Engineer: The target is the single-stranded DNA-binding protein of Enterococcus plantarum.

Target sequence: MERGSLMNADNLVVLNGRLTKEVDLRYSQNGNAVAKFTVAVSRSRKEQDGSRKADFHNCIAFLKTAEIIADHFIKGSMIGIVGELQDNNYEKDGVKHYNKQIVVDTFGFRESRASSDN

Starting binder: DSFAVYFASSGLSPEAYAALQSLLGRYARAFRRGESDEDVIALLRAYRGEIESLPVSDDEKRFLVFAIRALIERLERRIARQ

Co-folded model of the target and the binder:
Amino acid sequence: MERGSLMNADNLVVLNGRLTKEVDLRYSQNGNAVAKFTVAVSRSRKEQDGSRKADFHNCIAFLKTAEIIADHFIKGSMIGIVGELQDNNYEKDGVKHYNKQIVVDTFGFRESRASSDN
Amino acid sequence: DSFAVYFASSGLSPEAYAALQSLLGRYARAFRRGESDEDVIALLRAYRGEIESLPVSDDEKRFLVFAIRALIERLERRIARQ
């Protein structure tokens, strides 16, 4: 059955979490903005020591979306992401990396205690 | 099922989390049933109307509305490419 394949061109990811560090904004040779950042999502359950584990999601955004994210979000900012999952496999220093990244389609602001100071 | 939905969120109340799951579940079900993009947009707009009555914070309502708008815009772009 190929029903899902025919009707579903979408690979949908929804994230709601916090930036782990400053957005890495760069520009291509054509002047097109590229932003890379990581969103941490805390798990709902606490560990024995009272801490919460987090899952980390590598995100990439392009063009106007990249610039707006870099301009408005800092380390610790809450962010909402809608996008799609893609492979991000590469080799660095002879080591192969088999990774996933989320290509941002749209982002949204979330209430953030840090944003009250900025 | 070739339609993949991944959802990860922290800081939502149980009610907001359930609402987001319901939204994404409706979206995924519509695609598995082969509903047109236009029909899915109509479903998303109807769900947006339900958000105002949810017992969730204004910030949580804004997040749910953001998710719905993002899905609608995604579908509108797909329609435009067809």
């Amino acid at each position: 059955m190929e029903r899902g394949s025919l009707m579903n061109a979408d690979n949908l990811v929804v994230l709601n979490g916090r930036l782990t560090k400053e957005v890495d904004l760069r520009y291509s040779q054509n002047g097109n903005a590229v932003a890379k950042f990581t969103v941490a999502v805390s798990r709902s359950r606490k560990e024995q020591d009272g801490s919460r584990k987090a899952d980390f999601h590598n995100c990439i955004a392009f063009l106007k979306t990249a610039e707006i994210i870099a301009d408005h979000f800092i380390k610790g900012s809450m962010i909402g992401i809608v996008g799609e999952l893609q492979d991000n496999n590469y080799e660095k220093d002879g080591v192969k990396h088999y990774n996933k990244q989320i290509v941002v389609d749209t982002f949204g602001f979330r209430e953030s205690r840090a944003s009250s100071d900025n | 099922d070739s339609f993949a939905v991944y959802f990860a969120s922290s800081g939502l109340s149980p009610e907001a989390y359930a609402a987001l799951q319901s939204l994404l579940g409706r979206y995924a079900r519509a695609f598995r049933r082969g509903e047109s993009d236009e029909d899915v947009i109509a479903l998303l707009r109807a769900y947006r109307g339900e958000i105002e009555s949810l017992p969730v914070s204004d910030d949580e309502k804004r997040f749910l509305v953001f998710a719905i708008r993002a899905l609608i815009e995604r579908l509108e772009r797909r329609i435009a490419r067809q």

Analyst: All structures and binding effects here are computed, not measured, and may be mistaken.

Engineer: What happens with asparagine in place of Phe3, in the binder's opening loop, and phenylalanine in place of Leu75, in its third helix?

Analyst: This mutant is far less likely to bind, by the model. Phe3 lies against the target's Asn8 and Asp10, while Leu75 makes no consistent contact. The mutant cannot be placed reliably, so the cause is unclear.

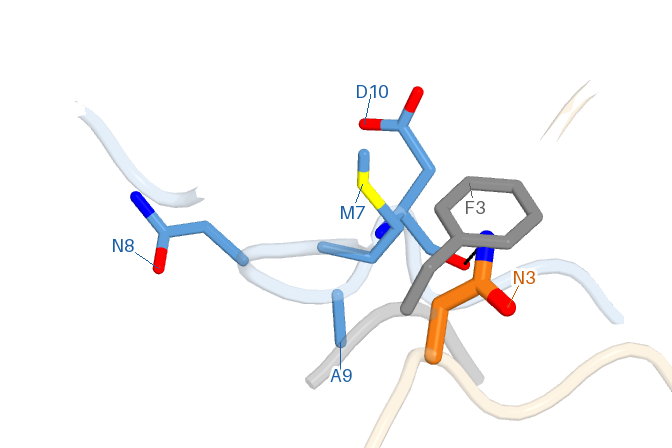
Asparagine in place of Phe3 near target Asn8 and Asp10, with the old side chain gray, the new one orange and target residues blue. Here and below, any dashes link polar atoms that lie close in one sampled model; the discussion ignores those that don't recur across predictions.

Engineer: And glutamate in place of Ser10, on the binder's strand, with alanine in place of Arg74, in the third helix?

Analyst: The pair is predicted to be very damaging. Ser10 hydrogen-bonds to target Asn16, and Arg74 forms salt bridges with target Asp10 and Glu84. Alanine cannot pair with those acids, a plausible cause, but no dependable complex emerges to inspect.

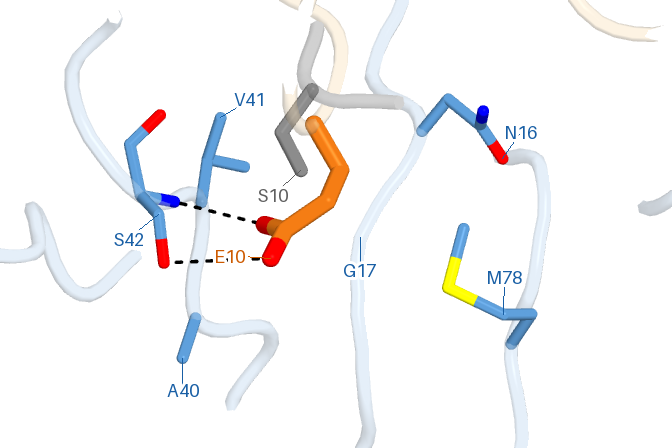
Glutamate in place of Ser10, near target Asn16 and Ser42.

Engineer: What about glutamate in place of Ser10 with histidine in place of Ala4, also on the strand?

Analyst: These are expected to help, and the mutant becomes the baseline. His4 keeps alanine's backbone pairing with target Leu12 and extends it to target Asp10. Glu10 retains the bonds to Asn16 and adds a salt bridge to the target's Arg18, hydrogen bonds to Ser42, and contact with Gly17 and Val41. Either substitution may contribute, and the previous loss now points toward removing Arg74.

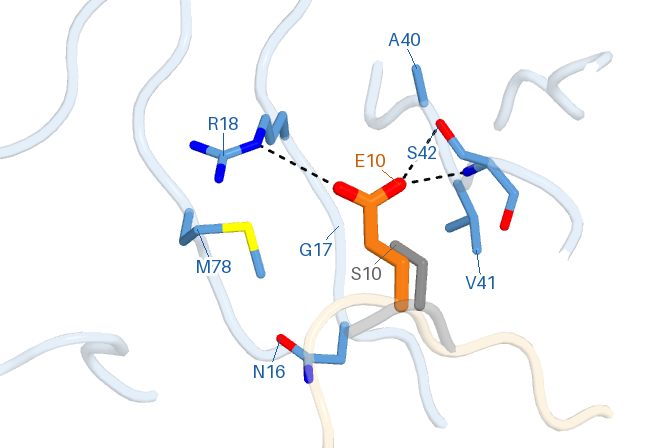
Glutamate in place of Ser10, near target Asn16, Arg18 and Ser42.

Engineer: How does phenylalanine in place of strand residue Val5 fare, with tyrosine in place of Phe66 in the third helix?

Analyst: It is a poorer predicted binder. Phe5 meets target Leu12, as valine does. Tyr66 stays on the target's Thr106, Phe107 and Gly108 but leaves Gly80, Ile81 and Val82, which binder Phe63 partly takes over. The hydroxyl may fit this largely nonpolar patch badly.

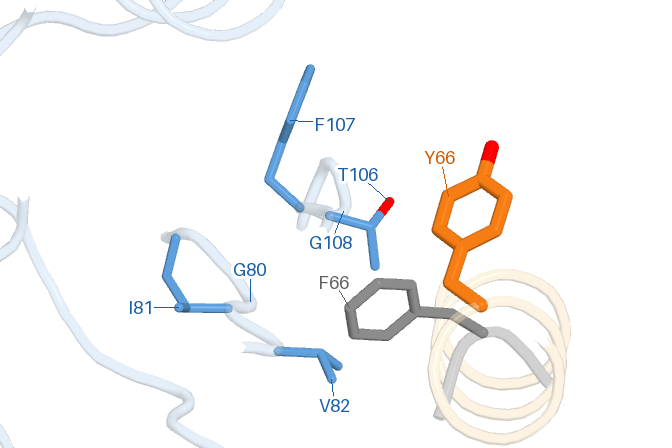
Tyrosine in place of Phe66, near target Gly80, Val82 and Phe107.

Engineer: Suppose the strand has proline in place of Ser9 and tryptophan in place of Glu10?

Analyst: That is expected to hurt badly, and no trustworthy arrangement is found. Proline cannot reproduce serine's hydrogen bond to target Asn16 and tends to distort strands, while tryptophan lacks the charge to pair with target Arg18. Either could be responsible.

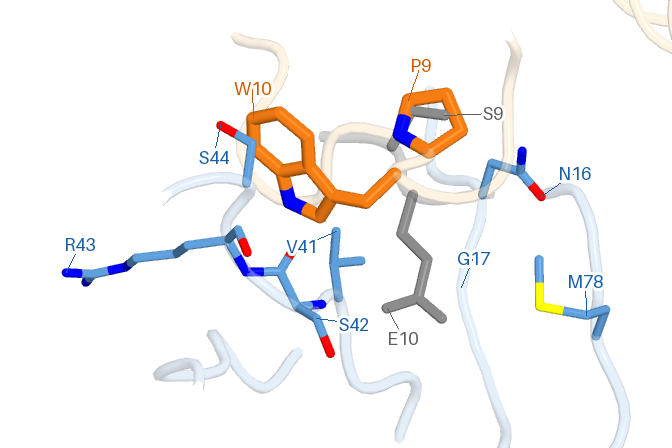
Proline in place of Ser9 and tryptophan in place of Glu10, laid onto the earlier design's pose near target Asn16 and Ser42.

Engineer: What about serine in place of Glu10, plus glutamine in place of the binder's Leu12, in the following loop?

Analyst: By the model, binding becomes less likely. Ser10 keeps its backbone pairing with target Asn16 but loses the Arg18 salt bridge. Binder residue 12 only grazes the target in either form. The binder also shifts, its Ala8 leaving target Val41 and its Leu24 leaving Val14, so the cost may be spread out.

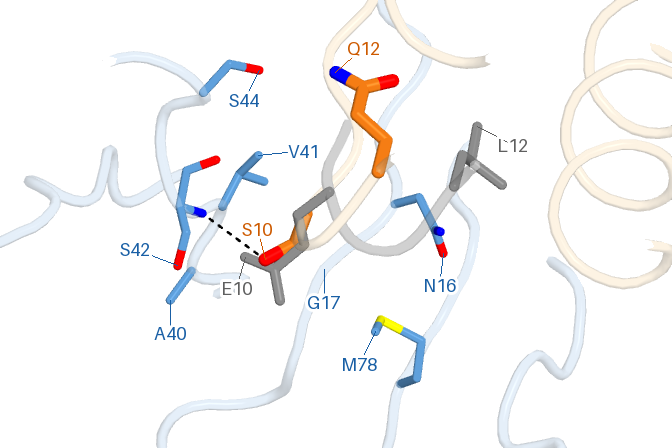
Serine in place of Glu10 and glutamine in place of Leu12, near target Asn16, Ser42 and Ser44.

Engineer: And histidine in place of Ser2, in the opening loop, with alanine in place of Ser9?

Analyst: Both are predicted to be tolerated, with no clear gain, so the baseline stands. Residue 2 hardly reaches the target either way. Ala9 gives up the hydrogen bond to target Asn16, which therefore seems dispensable.

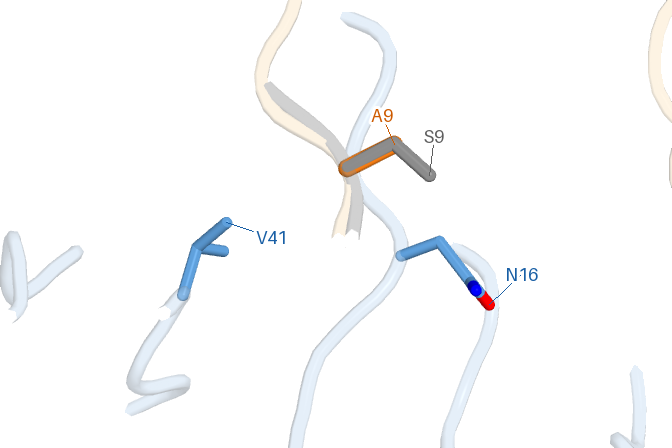
Alanine in place of Ser9, near target Asn16 and Val41.

Engineer: What comes of valine in place of Phe3 and arginine in place of Phe31, in the first helix?

Analyst: The combination is predicted to be advantageous and is carried forward. Val3 rests on target Asp10, as phenylalanine does. Phe31 only brushes target Met7 in the previous baseline, whereas Arg31 lies against Ala9 and forms a salt bridge with Asp10. Binder Tyr27 and Arg78 also gain contact with Ala9. A positive charge probably suits this acidic loop position, though valine's share is unknown.

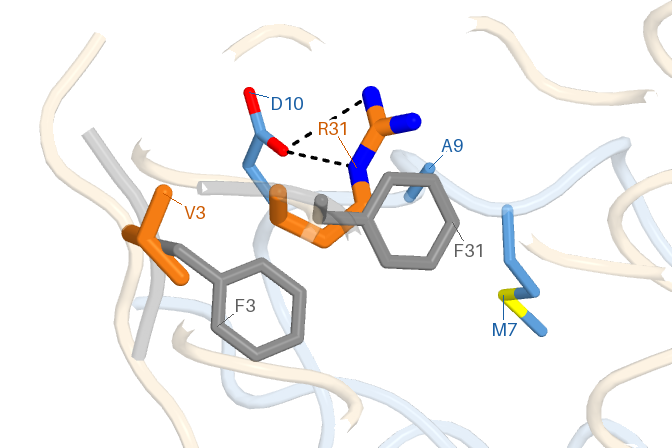
Arginine in place of Phe31 and valine in place of Phe3, near target Met7, Ala9 and Asp10.

Engineer: How about asparagine in place of Ala8, on the strand, and glutamate in place of Ala70, in the third helix?

Analyst: This is a much poorer predicted binder. Asn8 keeps the backbone pairing and adds hydrogen bonds to target Asp55 and His57, while binder Tyr6 loses its bond to His57. Glu70 touches target Thr106 as well as Val82. The contacts do not readily explain the drop, though a charge against nonpolar Val82 could be costly.

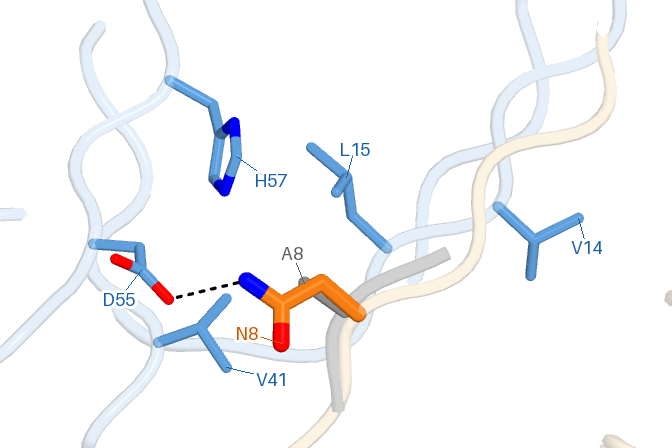
Asparagine in place of Ala8, near target Val41, Asp55 and His57.

Engineer: What of aspartate in place of Glu10, with leucine in place of Tyr27 in the first helix?

Analyst: The mutant is much less likely to bind, according to the model. Aspartate keeps the charge but loses the salt bridge to target Arg18 and the hydrogen bonds to Ser42, presumably because it is shorter. Leu27 gives up both tyrosine's hydrogen bond to the target's Ala9 backbone and its contact with Leu12.

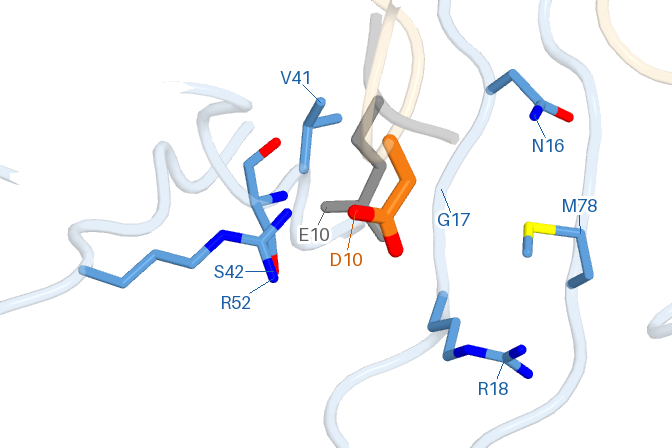
Aspartate in place of Glu10, near target Asn16, Arg18 and Ser42.

Engineer: And asparagine in place of Ala8 together with tryptophan in place of Arg74?

Analyst: Severe damage is predicted, with no reliable docking. In the baseline, Arg74 bonds to the target backbone at Asn11 and Gly83 and pairs with Asp105, a network tryptophan is unlikely to reproduce. Asn8 also features in an earlier large loss, so neither substitution is cleared.

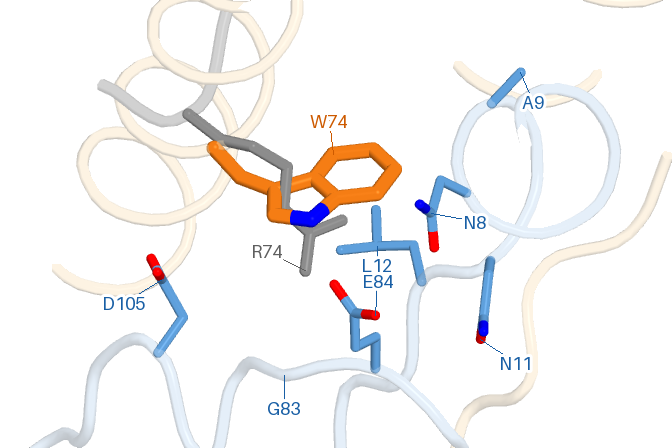
Tryptophan in place of Arg74, near target Asn11, Gly83 and Asp105.

Engineer: What does histidine in place of Tyr27 do, alongside methionine in place of Phe66?

Analyst: They are expected to hurt. Met66 covers most of phenylalanine's patch, missing only target Ile81. His27, like leucine, has no lasting contact, and binder Arg31 slips off target Ala9. Tyrosine's reach may be what this position needs.

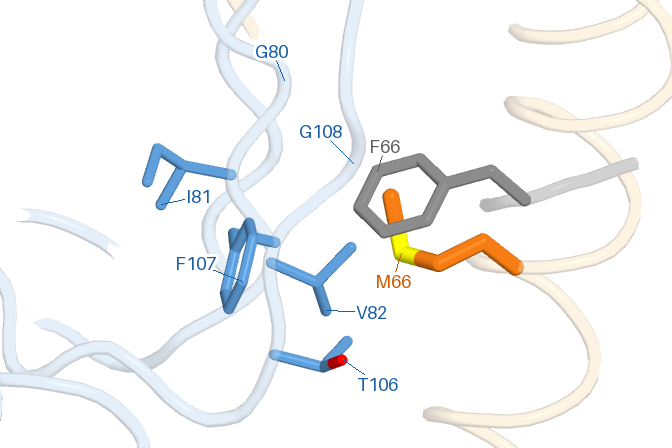
Methionine in place of Phe66, near target Ile81, Val82 and Phe107.

Engineer: Within the third helix, what about serine in place of Asp59 and glutamine in place of Arg81?

Analyst: Predicted binding is essentially unchanged, and neither is kept. Ser59 trades the salt bridge with target Arg110 for hydrogen bonds, while binder Arg62 gains a salt bridge to Glu111, perhaps compensating. Gln81 merely skims target Gly4 and Met7, where arginine has no stable contact.

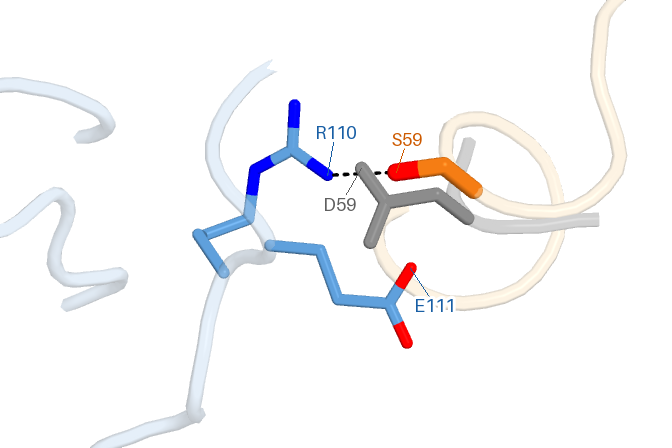
Serine in place of Asp59, near target Arg110 and Glu111.

Engineer: And tryptophan in place of Val3, with glutamine in place of Glu10?

Analyst: The model makes this one far less likely to bind. Trp3 loses contact with target Asp10, and neighboring His4 loses its backbone bond there. Gln10 preserves much of glutamate's fit but not the salt bridge to target Arg18. Beside the aspartate result, this suggests that both length and charge matter, although each comes with another substitution.

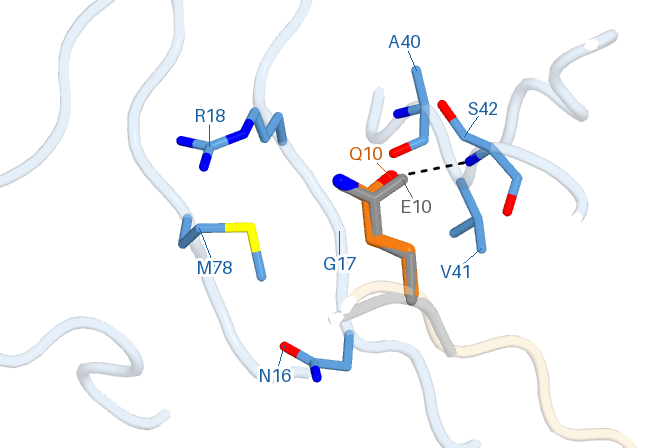
Glutamine in place of Glu10, near target Asn16, Arg18 and Ser42.

Engineer: How does glutamate in place of Tyr6, mid-strand, fare with valine in place of Ala67, in the third helix?

Analyst: It is a better predicted binder and becomes the baseline. Glu6 keeps the backbone pairing with target Leu12 and Val14 and still touches Val13, but drops tyrosine's contacts with Leu15 and His57. Ala67 scarcely meets target Val82, whereas Val67 sits against Val14. That added nonpolar contact may explain the gain, though the substitutions cannot be separated.

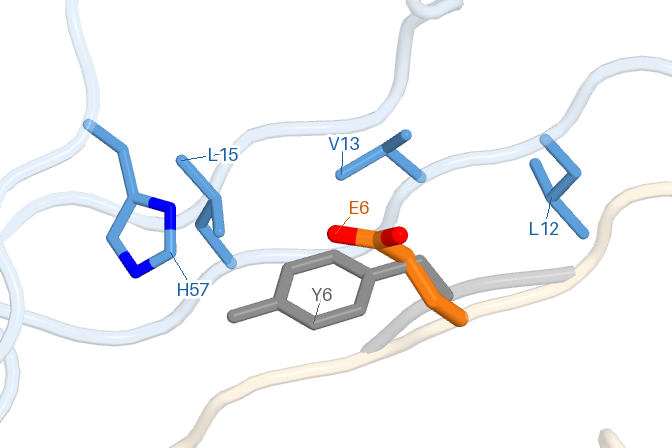
Glutamate in place of Tyr6, near target Val13, Leu15 and His57.

Engineer: What happens with leucine in place of Ala8 and aspartate in place of Arg74?

Analyst: These are expected to hurt greatly. Leu8 stays paired through its backbone but moves from target Val41 to Leu15 and His57. Asp74 holds only target Met7, losing arginine's bonds to Asn8, Asn11, Gly83 and Asp105. A short acid probably cannot serve a site lined with carbonyls and carboxylates.

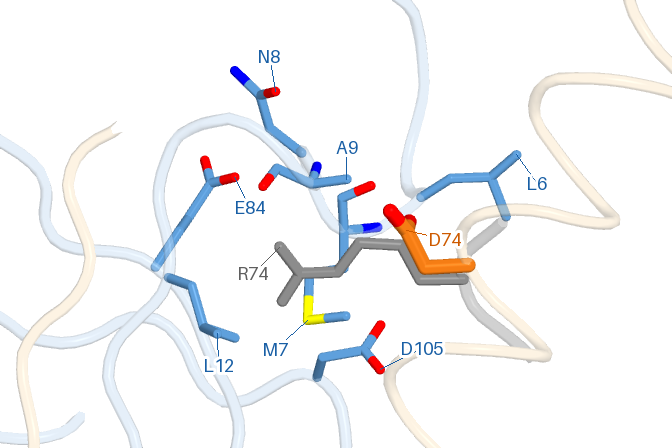
Aspartate in place of Arg74, near target Met7, Asn8 and Asp105.

Engineer: And valine in place of Glu10, with tryptophan in place of Arg77 in the third helix?

Analyst: That is predicted to be damaging. Val10 retains only the backbone bonds to target Asn16. Trp77 still touches target Met7 but loses the hydrogen bond to Leu6 and the salt bridge to Asp105. Both remove charge pairs, so either may matter.

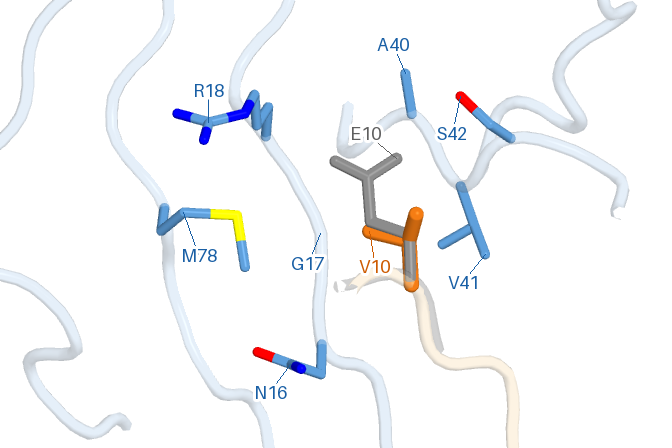
Valine in place of Glu10, near target Asn16, Arg18 and Ser42.

Engineer: Which design comes out best overall?

Analyst: The one carrying Val3, His4, Glu6, Glu10, Arg31 and Val67. It is a far better predicted binder than the start, with a confidently modelled interface.

Final binder: DSVHVEFASEGLSPEAYAALQSLLGRYARARRRGESDEDVIALLRAYRGEIESLPVSDDEKRFLVFVIRALIERLERRIARQ

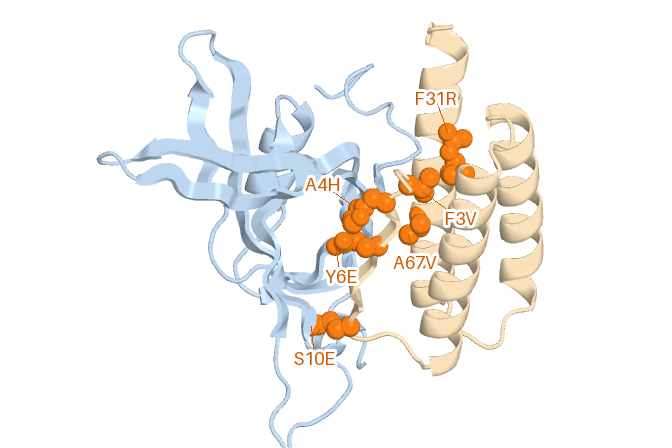
The final complex, with the target pale blue, the binder pale orange and side chains that differ from the start as orange spheres.

Engineer: What does this target want from a binder?

Analyst: The predictions favor a strand whose residues 4, 6, 8 and 10 pair through their backbones with the target from Asp10 to Asn16, with small alanine at 8 and glutamate at 10 reaching target Arg18 and Ser42. They favor nonpolar side chains over the target's sheet, notably binder Phe66 on the patch around Val82 and Phe107, and Val67 on Val14. Binder Tyr27 links the target's Ala9 and Leu12, while arginines at 31, 74 and 77 meet its Asp10, Asp105 and loop backbone.

Binder positions 2, 9, 59 and 81 appear to accept modest changes, and 6 needs no aromatic ring. The predictions argue against replacing Arg74, Tyr27 or Phe66, shortening or neutralizing Glu10, enlarging Ala8, or putting proline in the strand. Because every mutant changes two residues, each preference remains an inference.